Client: The target is a DUF503 domain-containing protein from Actinomycetota.

Target sequence: MKSLATKRAQEGTMFVGVARYDLRLPDCASLKDKRSVVRTLQSALQQKFRCAVAEVEHQDLRQRATVGVSVIADTVFHAKRMLSEVERRVEIHPGVELLHASVNVLSPEDA

Starting minibinder: SKDESEISVKAFKFEGIPFAILSIKTGDKERKAVALKPSNGKLSLALLSSKNAPDFKLKEKEKKSPLEAFKKL

Modelled complex:
């Protein structure tokens, strides 16, 4: 019965979505301005998607940020869907310009 | 002991960013999570969500085992 097999796969199967987002912050005049924009983005992503989020590069630059994101899901499809929604939320966030996105979905055996 | 959690950590990089997959065992139960370390050392976690798997917080003791090794990468 597919519903029982699907339930067991969801409970025992894990896939990790990972992403790197390279951002420009054209309106930030100080590191304080940048920290406010990036922290607001991180909080919004974590609350909406229950993902792990961190600023990982360019901490000393006022108008650049690299944000790492990871999600965990029971299927590859759901992990990809979550990453797609995260990317859309990044794209519309006030004060950021998405310059480049790299994404992948991994199982624990591949990592 | 049964109240003590064991944490397995499998670290990897994607596009230069260190990530980790965690398996957290408490007694007979296992929780899966993914972690991401910012340059300032504050760890960010996401748990595999299920209808019967609510949020948990790491105990201070759990932060010292292989998780602390990941924090230092």
């Amino acid at each position: 019965m597919k519903s029982l097999a699907t339930k067991r796969a969801q409970e025992g199967t894990m896939f990790v979505g990972v992403a790197r987002y390279d951002l420009r912050l054209p309106d930030c005049a100080s590191l304080k301005d940048k920290r406010s924009v990036v922290r607001t983005l991180q909080s919004a992503l974590q609350q909406k998607f229950r993902c792990a989020v961190a600023e990982v590069e360019h901490q000393d630059l006022r108008q650049r940020a690299t944000v790492g994101v990871s999600v965990i899901a029971d299927t590859v499809f759901h992990a990809k869907r979550m990453l797609s929604e995260v990317e859309r939320r990044v794209e519309i966030h006030p004060g950021v310009e998405l310059l480049h996105a790299s994404v992948n979905v991994l199982s624990p055996e591949d990592a | 002991s049964k109240d003590e959690s064991e944490i397995s950590v499998k670290a990897f990089k994607f596009e230069g960013i260190p990530f980790a997959i965690l398996s957290i065992k408490t007694g007979d139960k296992e929780r899966k999570a993914v972690a991401l370390k910012p340059s300032n050392g504050k760890l960010s976690l996401a748990l595999l969500s299920s209808k019967n798997a609510p949020d948990f917080k790491l105990k201070e003791k759990e932060k010292k085992s292989p998780l602390e090794a990941f924090k230092k990468l």

Consultant: All structures and binding outcomes here are computed, and none has been tested by experiment.

Client: What does changing Leu47 to Asn, in the binder's fourth strand, do?

Consultant: It gives a better predicted binder, which becomes the reference. Leucine only grazes the target's Ile72, while asparagine brushes both Ile72 and Arg50. A small polar group may suit this interface edge, though such faint contacts explain little.

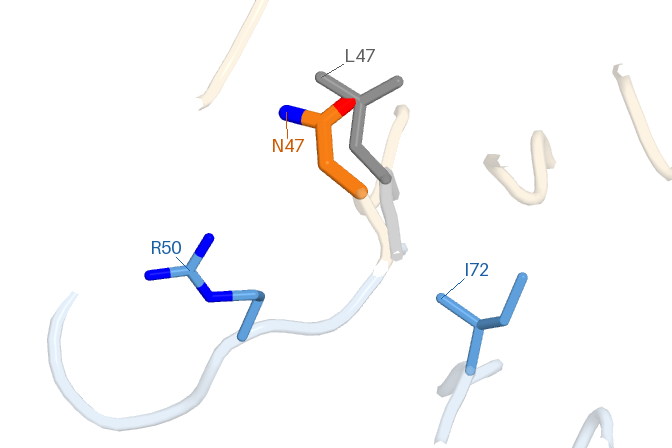
Leu47 to Asn near target Arg50 and Ile72, with the old side chain gray, the new one orange and target residues blue. Each close-up shows one of several predicted models, with close polar atoms joined by dashes; the text follows the consensus of the predictions, so the two can differ.

Client: And Phe12 to Pro, in the first strand?

Consultant: That variant is a far poorer predicted binder. Phenylalanine rests against the target's Ala111, and with proline no reliable bound arrangement emerges. Proline lacks a backbone NH and restricts the chain, so it probably disrupts the strand.

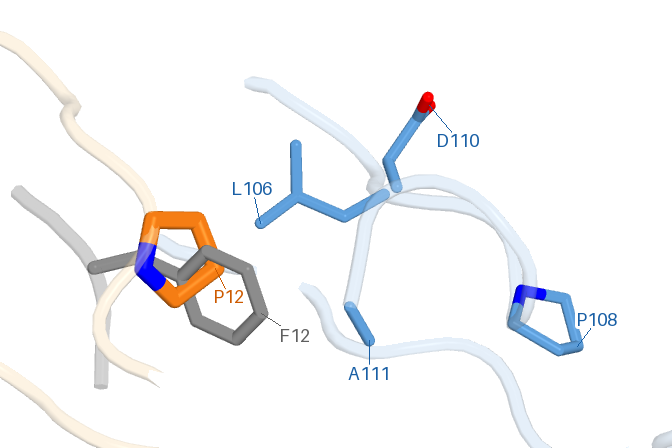
Phe12 to Pro, with target Leu106, Pro108 and Ala111.

Client: What about Leu48 to Arg, in a loop?

Consultant: It is an equally good predicted binder, so the reference stays. Leucine lies against the target's Ile72 and Ala73. Arginine keeps Ile72 and swaps the Ala73 contact for a hydrogen bond to the target's Thr13 backbone, apparently an even trade.

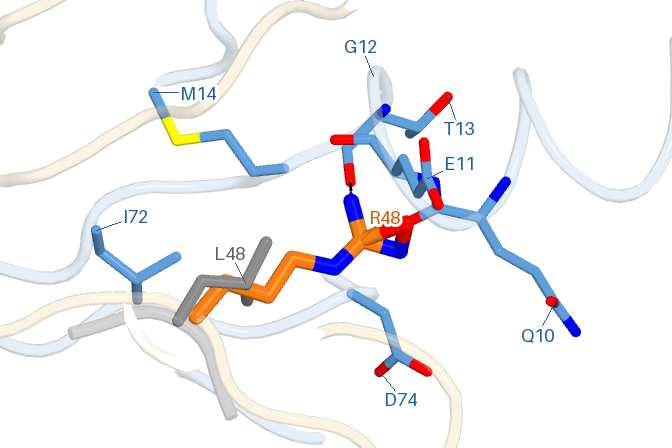
Leu48 to Arg, with target Thr13, Met14 and Ile72.

Client: How does Ser50 to Arg, in the same loop, fare?

Consultant: The result is a poorer predicted binder. Serine hydrogen-bonds to the target's Asp74, whereas arginine finds no lasting partner despite its complementary charge, perhaps because it is too long. The binder's Ser44 also loses its hydrogen bond to the target's Gln46.

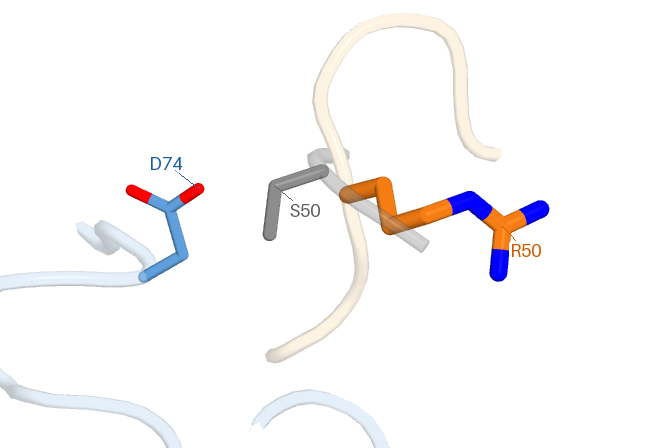
Ser50 to Arg, with target Asp74.

Client: Suppose Phe19, in the second strand, goes to Trp?

Consultant: This makes a much poorer predicted binder. Phenylalanine sits against the target's Val18, and with tryptophan the complex cannot be placed with confidence. The double ring is probably too bulky for this spot.

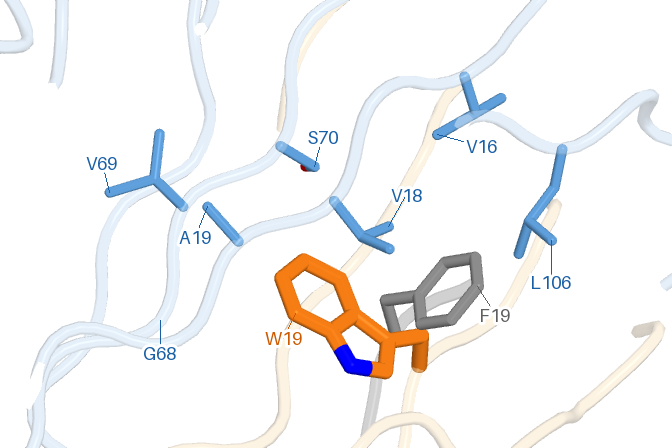
Phe19 to Trp, with target Val16, Val18, Ser70 and Leu106.

Client: What happens with Leu36 to Ile, in the third strand?

Consultant: It is a poorer predicted binder. Both side chains cover the target's Ala52, Val53, Ala54, Gly68 and Val69, and isoleucine adds Ser70, so lost contacts are not the explanation. Branching nearer the backbone may fit this flat patch less comfortably.

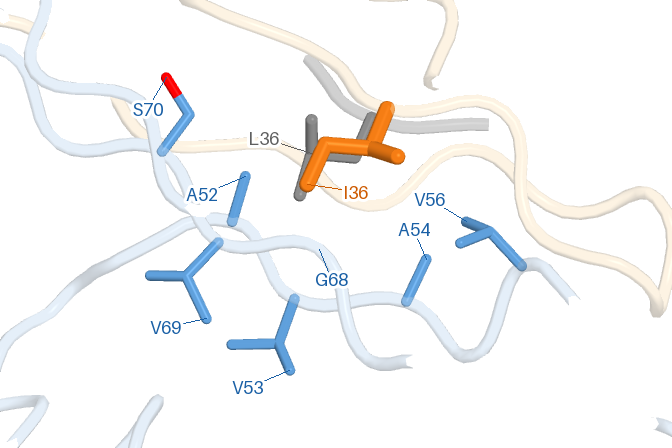
Leu36 to Ile, with target Ala52, Val53, Ala54, Gly68, Val69 and Ser70.

Client: And the loop substitution Ser39 to Trp?

Consultant: Here we get a poorer predicted binder. Serine only skims the target's Glu55, while tryptophan forms a backbone-to-backbone hydrogen bond with it. However, the binder's Asp55 loses its salt bridge to the target's Arg50, which may outweigh that gain.

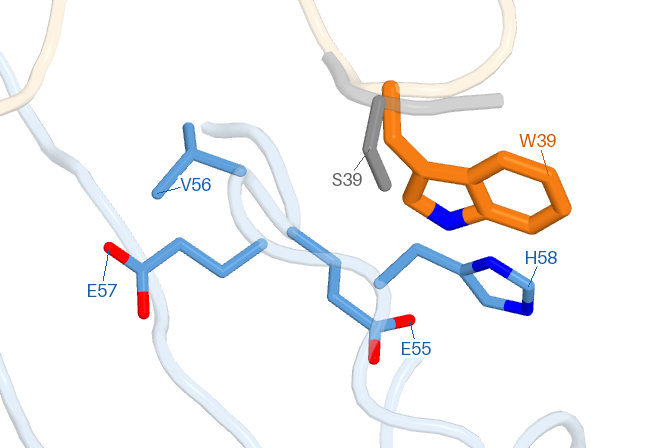
Ser39 to Trp, with target Glu55, Val56 and Glu57.

Client: What about its neighbor, Pro38 to Glu?

Consultant: The variant is neither a better nor a poorer predicted binder, and is not kept. Either residue leans on the target's Ala54, so proline's ring seems dispensable. The binder's Val34 loses touch with the target's Ile72 at no evident cost.

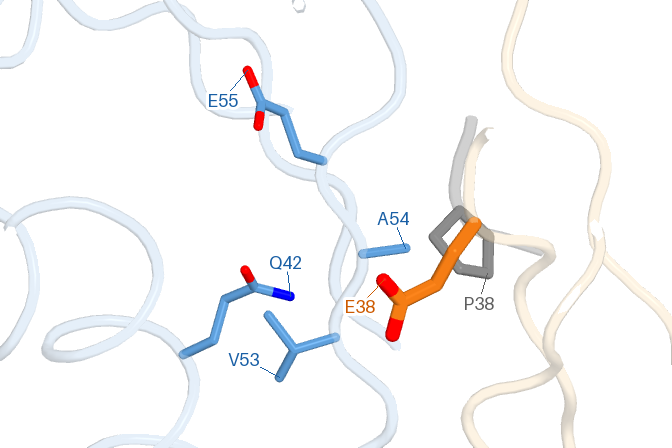
Pro38 to Glu, with target Val53, Ala54 and Glu55.

Client: How does Phe12 to Ser compare with the reference?

Consultant: It comes out a poorer predicted binder, though less severely than with proline. Serine holds no consistent contact where the ring met the target's Ala111. That suggests the large nonpolar side chain contributes, beyond any need for a regular strand.

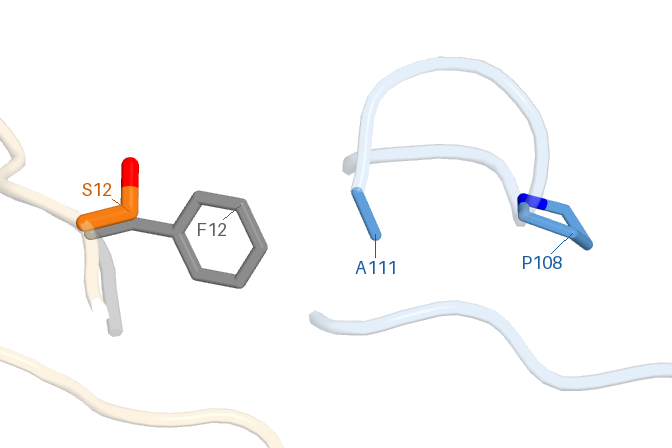
Phe12 to Ser, with target Pro108 and Ala111.

Client: And Lys51 to Gly, in a loop?

Consultant: A poorer predicted binder results. Neither residue engages the target steadily, and the binder's Leu48 even gains contact with the target's Met14, so the contacts do not account for it. Glycine may leave the loop too flexible.

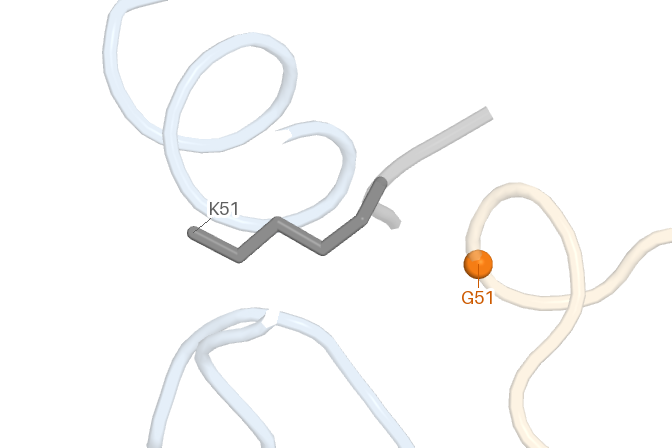
Lys51 to Gly, with the old binder laid onto the new pose and no target residue close enough to draw.

Client: What does Phe19 to Ala do?

Consultant: It yields a far poorer predicted binder, without a trustworthy bound structure. A methyl group probably cannot fill the space the ring occupies beside the target's Val18. Taken with tryptophan, this points to both lower and upper limits on size.

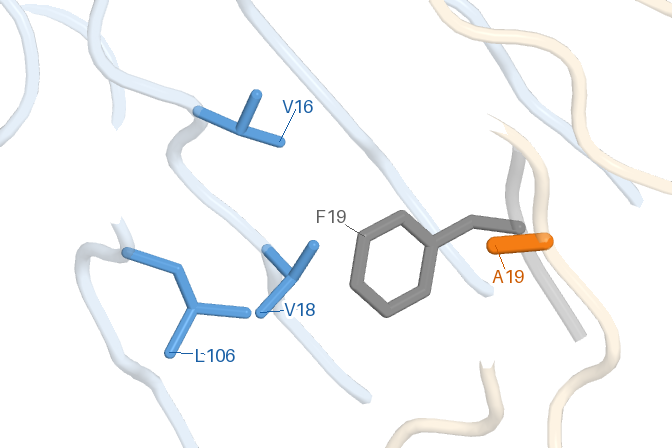
Phe19 to Ala, with target Val16, Val18 and Leu106.

Client: What about Leu48 to Phe?

Consultant: That is a comparable predicted binder, leaving the reference unchanged. The ring keeps leucine's contacts with the target's Ile72 and Ala73 and reaches Asp74 too. Extra nonpolar surface seems to earn nothing here.

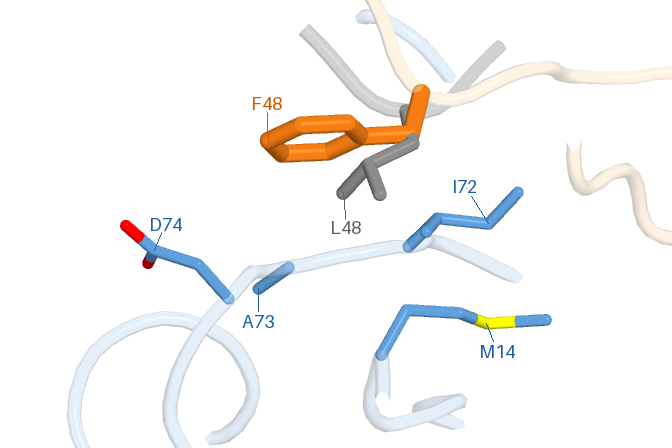
Leu48 to Phe, with target Ile72, Ala73 and Asp74.

Client: And Leu45 to Phe, in the fourth strand?

Consultant: This one is a better predicted binder and takes over as the reference. Both residues only graze the target's Cys51 and Ala52. Meanwhile, the binder's Lys10 loses its hydrogen bond to the target's Pro108 backbone, and binder Val34 leaves target Ile72. The contacts do not explain the gain, though the ring might steady the binder's own fold.

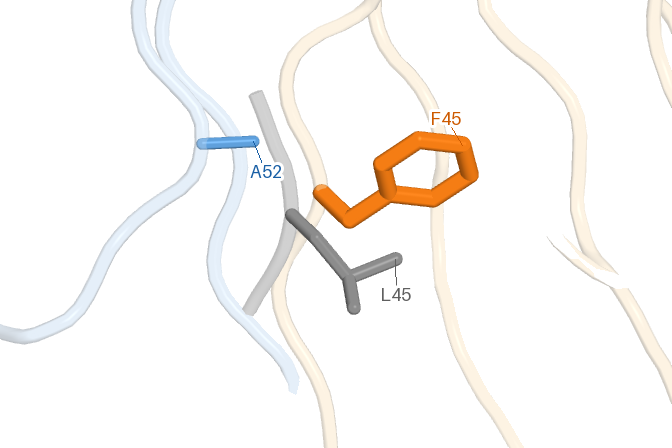
Leu45 to Phe, with target Ala52.

Client: Next door, how does Ser44 to Ala fare?

Consultant: It is a much poorer predicted binder. Alanine still touches the target's Ala52 but lacks the hydroxyl that bonds to the target's Val53 backbone. The binder's Ser39 also loses a backbone hydrogen bond to the target's Glu55, and gains at binder Lys10, Phe19 and Val34 do not compensate. The hydroxyl probably anchors the binder along this target strand.

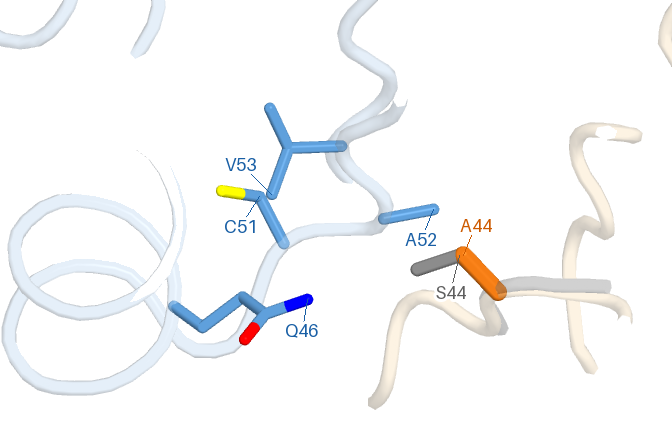
Ser44 to Ala, with target Gln46, Ala52 and Val53.

Client: What if Asn47 goes to Gln?

Consultant: We get a far poorer predicted binder. Both amides just brush the target's Ile72, and binder Lys10 and Ala53 gain hydrogen bonds to target Pro108 and Arg50, respectively, so the drop is unexplained by contacts. Since asparagine also beats leucine, its particular combination of length and polarity may matter.

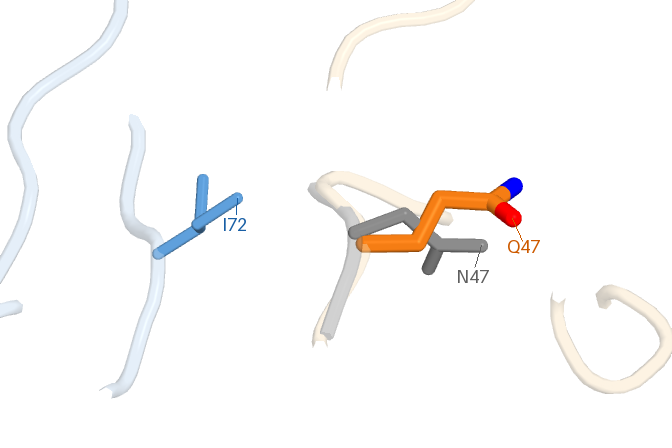
Asn47 to Gln, with target Ile72.

Client: And Lys10 to Tyr, in the first strand?

Consultant: The variant is a much poorer predicted binder. Like lysine, tyrosine touches the target's Ala111 and hydrogen-bonds to its backbone, but the binder's Leu36 loses contact with the target's Val69. That seems little for so large a drop. Lysine's positive charge may suit the target's acidic chain end.

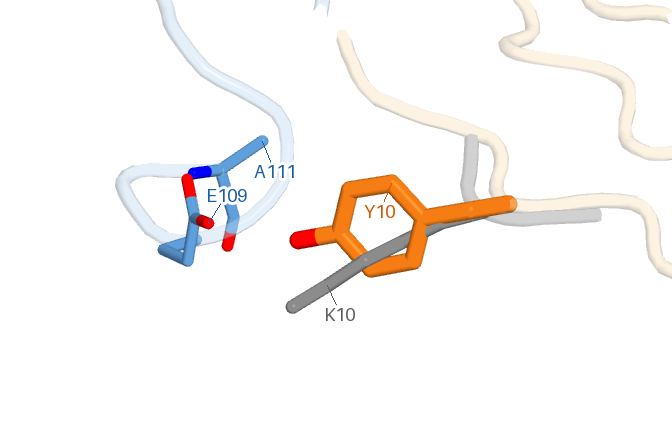
Lys10 to Tyr, with target Glu109 and Ala111.

Client: How about Leu48 to Gln?

Consultant: That makes a better predicted binder, and it is carried forward as the reference. Leucine by now touches the target's Met14 and Ala73, and glutamine keeps only Met14. Binder Val34 regains target Ile72, while binder Glu15 loses nonpolar contact with target Arg20 and Ser102. A neutral polar group may suit this loop, as arginine and phenylalanine bring no gain, although those comparisons use an earlier reference.

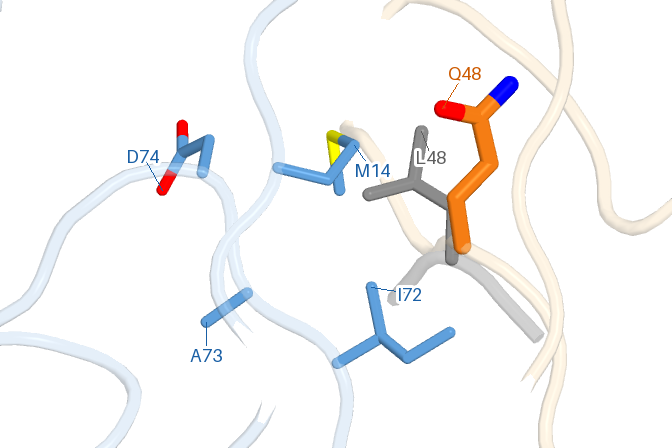
Leu48 to Gln, with target Met14, Ile72 and Ala73.

Client: What happens with Phe19 to Leu?

Consultant: It is about as good a predicted binder, so phenylalanine stays. Leucine keeps the target's Val18 but gives up Leu106, which the binder's Phe12 picks up. Set beside alanine and tryptophan, this suggests that hydrophobic bulk of a suitable size matters more than an aromatic ring.

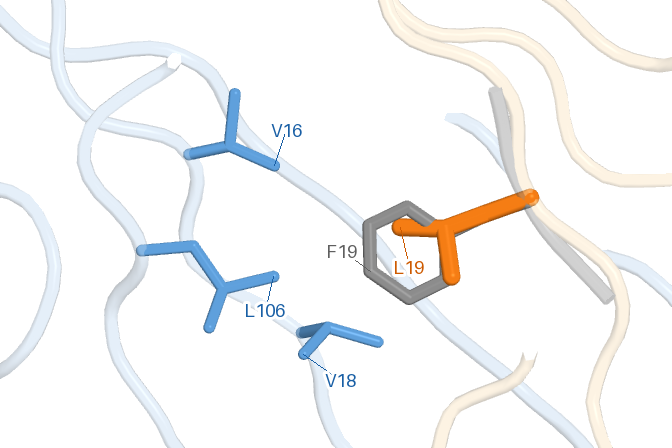
Phe19 to Leu, with target Val16, Val18 and Leu106.

Client: Which design is best overall?

Consultant: The one combining Leu47 to Asn, Leu45 to Phe and Leu48 to Gln. It is a far better predicted binder than the starting design, with a confidently modelled interface.

Its sequence: SKDESEISVKAFKFEGIPFAILSIKTGDKERKAVALKPSNGKLSFANQSSKNAPDFKLKEKEKKSPLEAFKKL

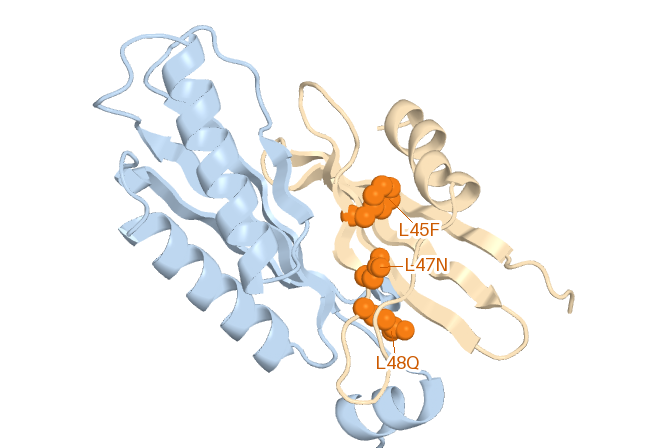
The final complex, with the target pale blue, the binder pale orange and the substituted side chains as orange spheres.

Client: So what does this target want from a binder?

Consultant: The predictions favor nonpolar side chains across its strands: a binder residue the size of phenylalanine or leucine at position 19 against target Val18, and leucine at 36 over target Ala52 to Ala54, Gly68 and Val69. The binder's Phe14, Ile17, Ile21 and Val34 extend that surface, though no variant tests them.

Around it, they favor the binder's Ser44 hydroxyl bonding to the target's Val53 backbone, binder Phe12 and Lys10 toward the target's chain end, and the salt bridge from binder Asp55 to target Arg50. At the binder's margin, Phe45, Asn47 and Gln48 do best, and position 38 accepts proline or glutamate.

They disfavor binder substitutions that remove the hydroxyl at 44, make 19 tiny or oversized, put proline or serine at 12, or put glycine at 51. Tyr10, Trp39 and Arg50 in the binder also fare poorly, as do the seemingly mild Leu36 to Ile and Asn47 to Gln. More contacts alone do not make a better predicted binder.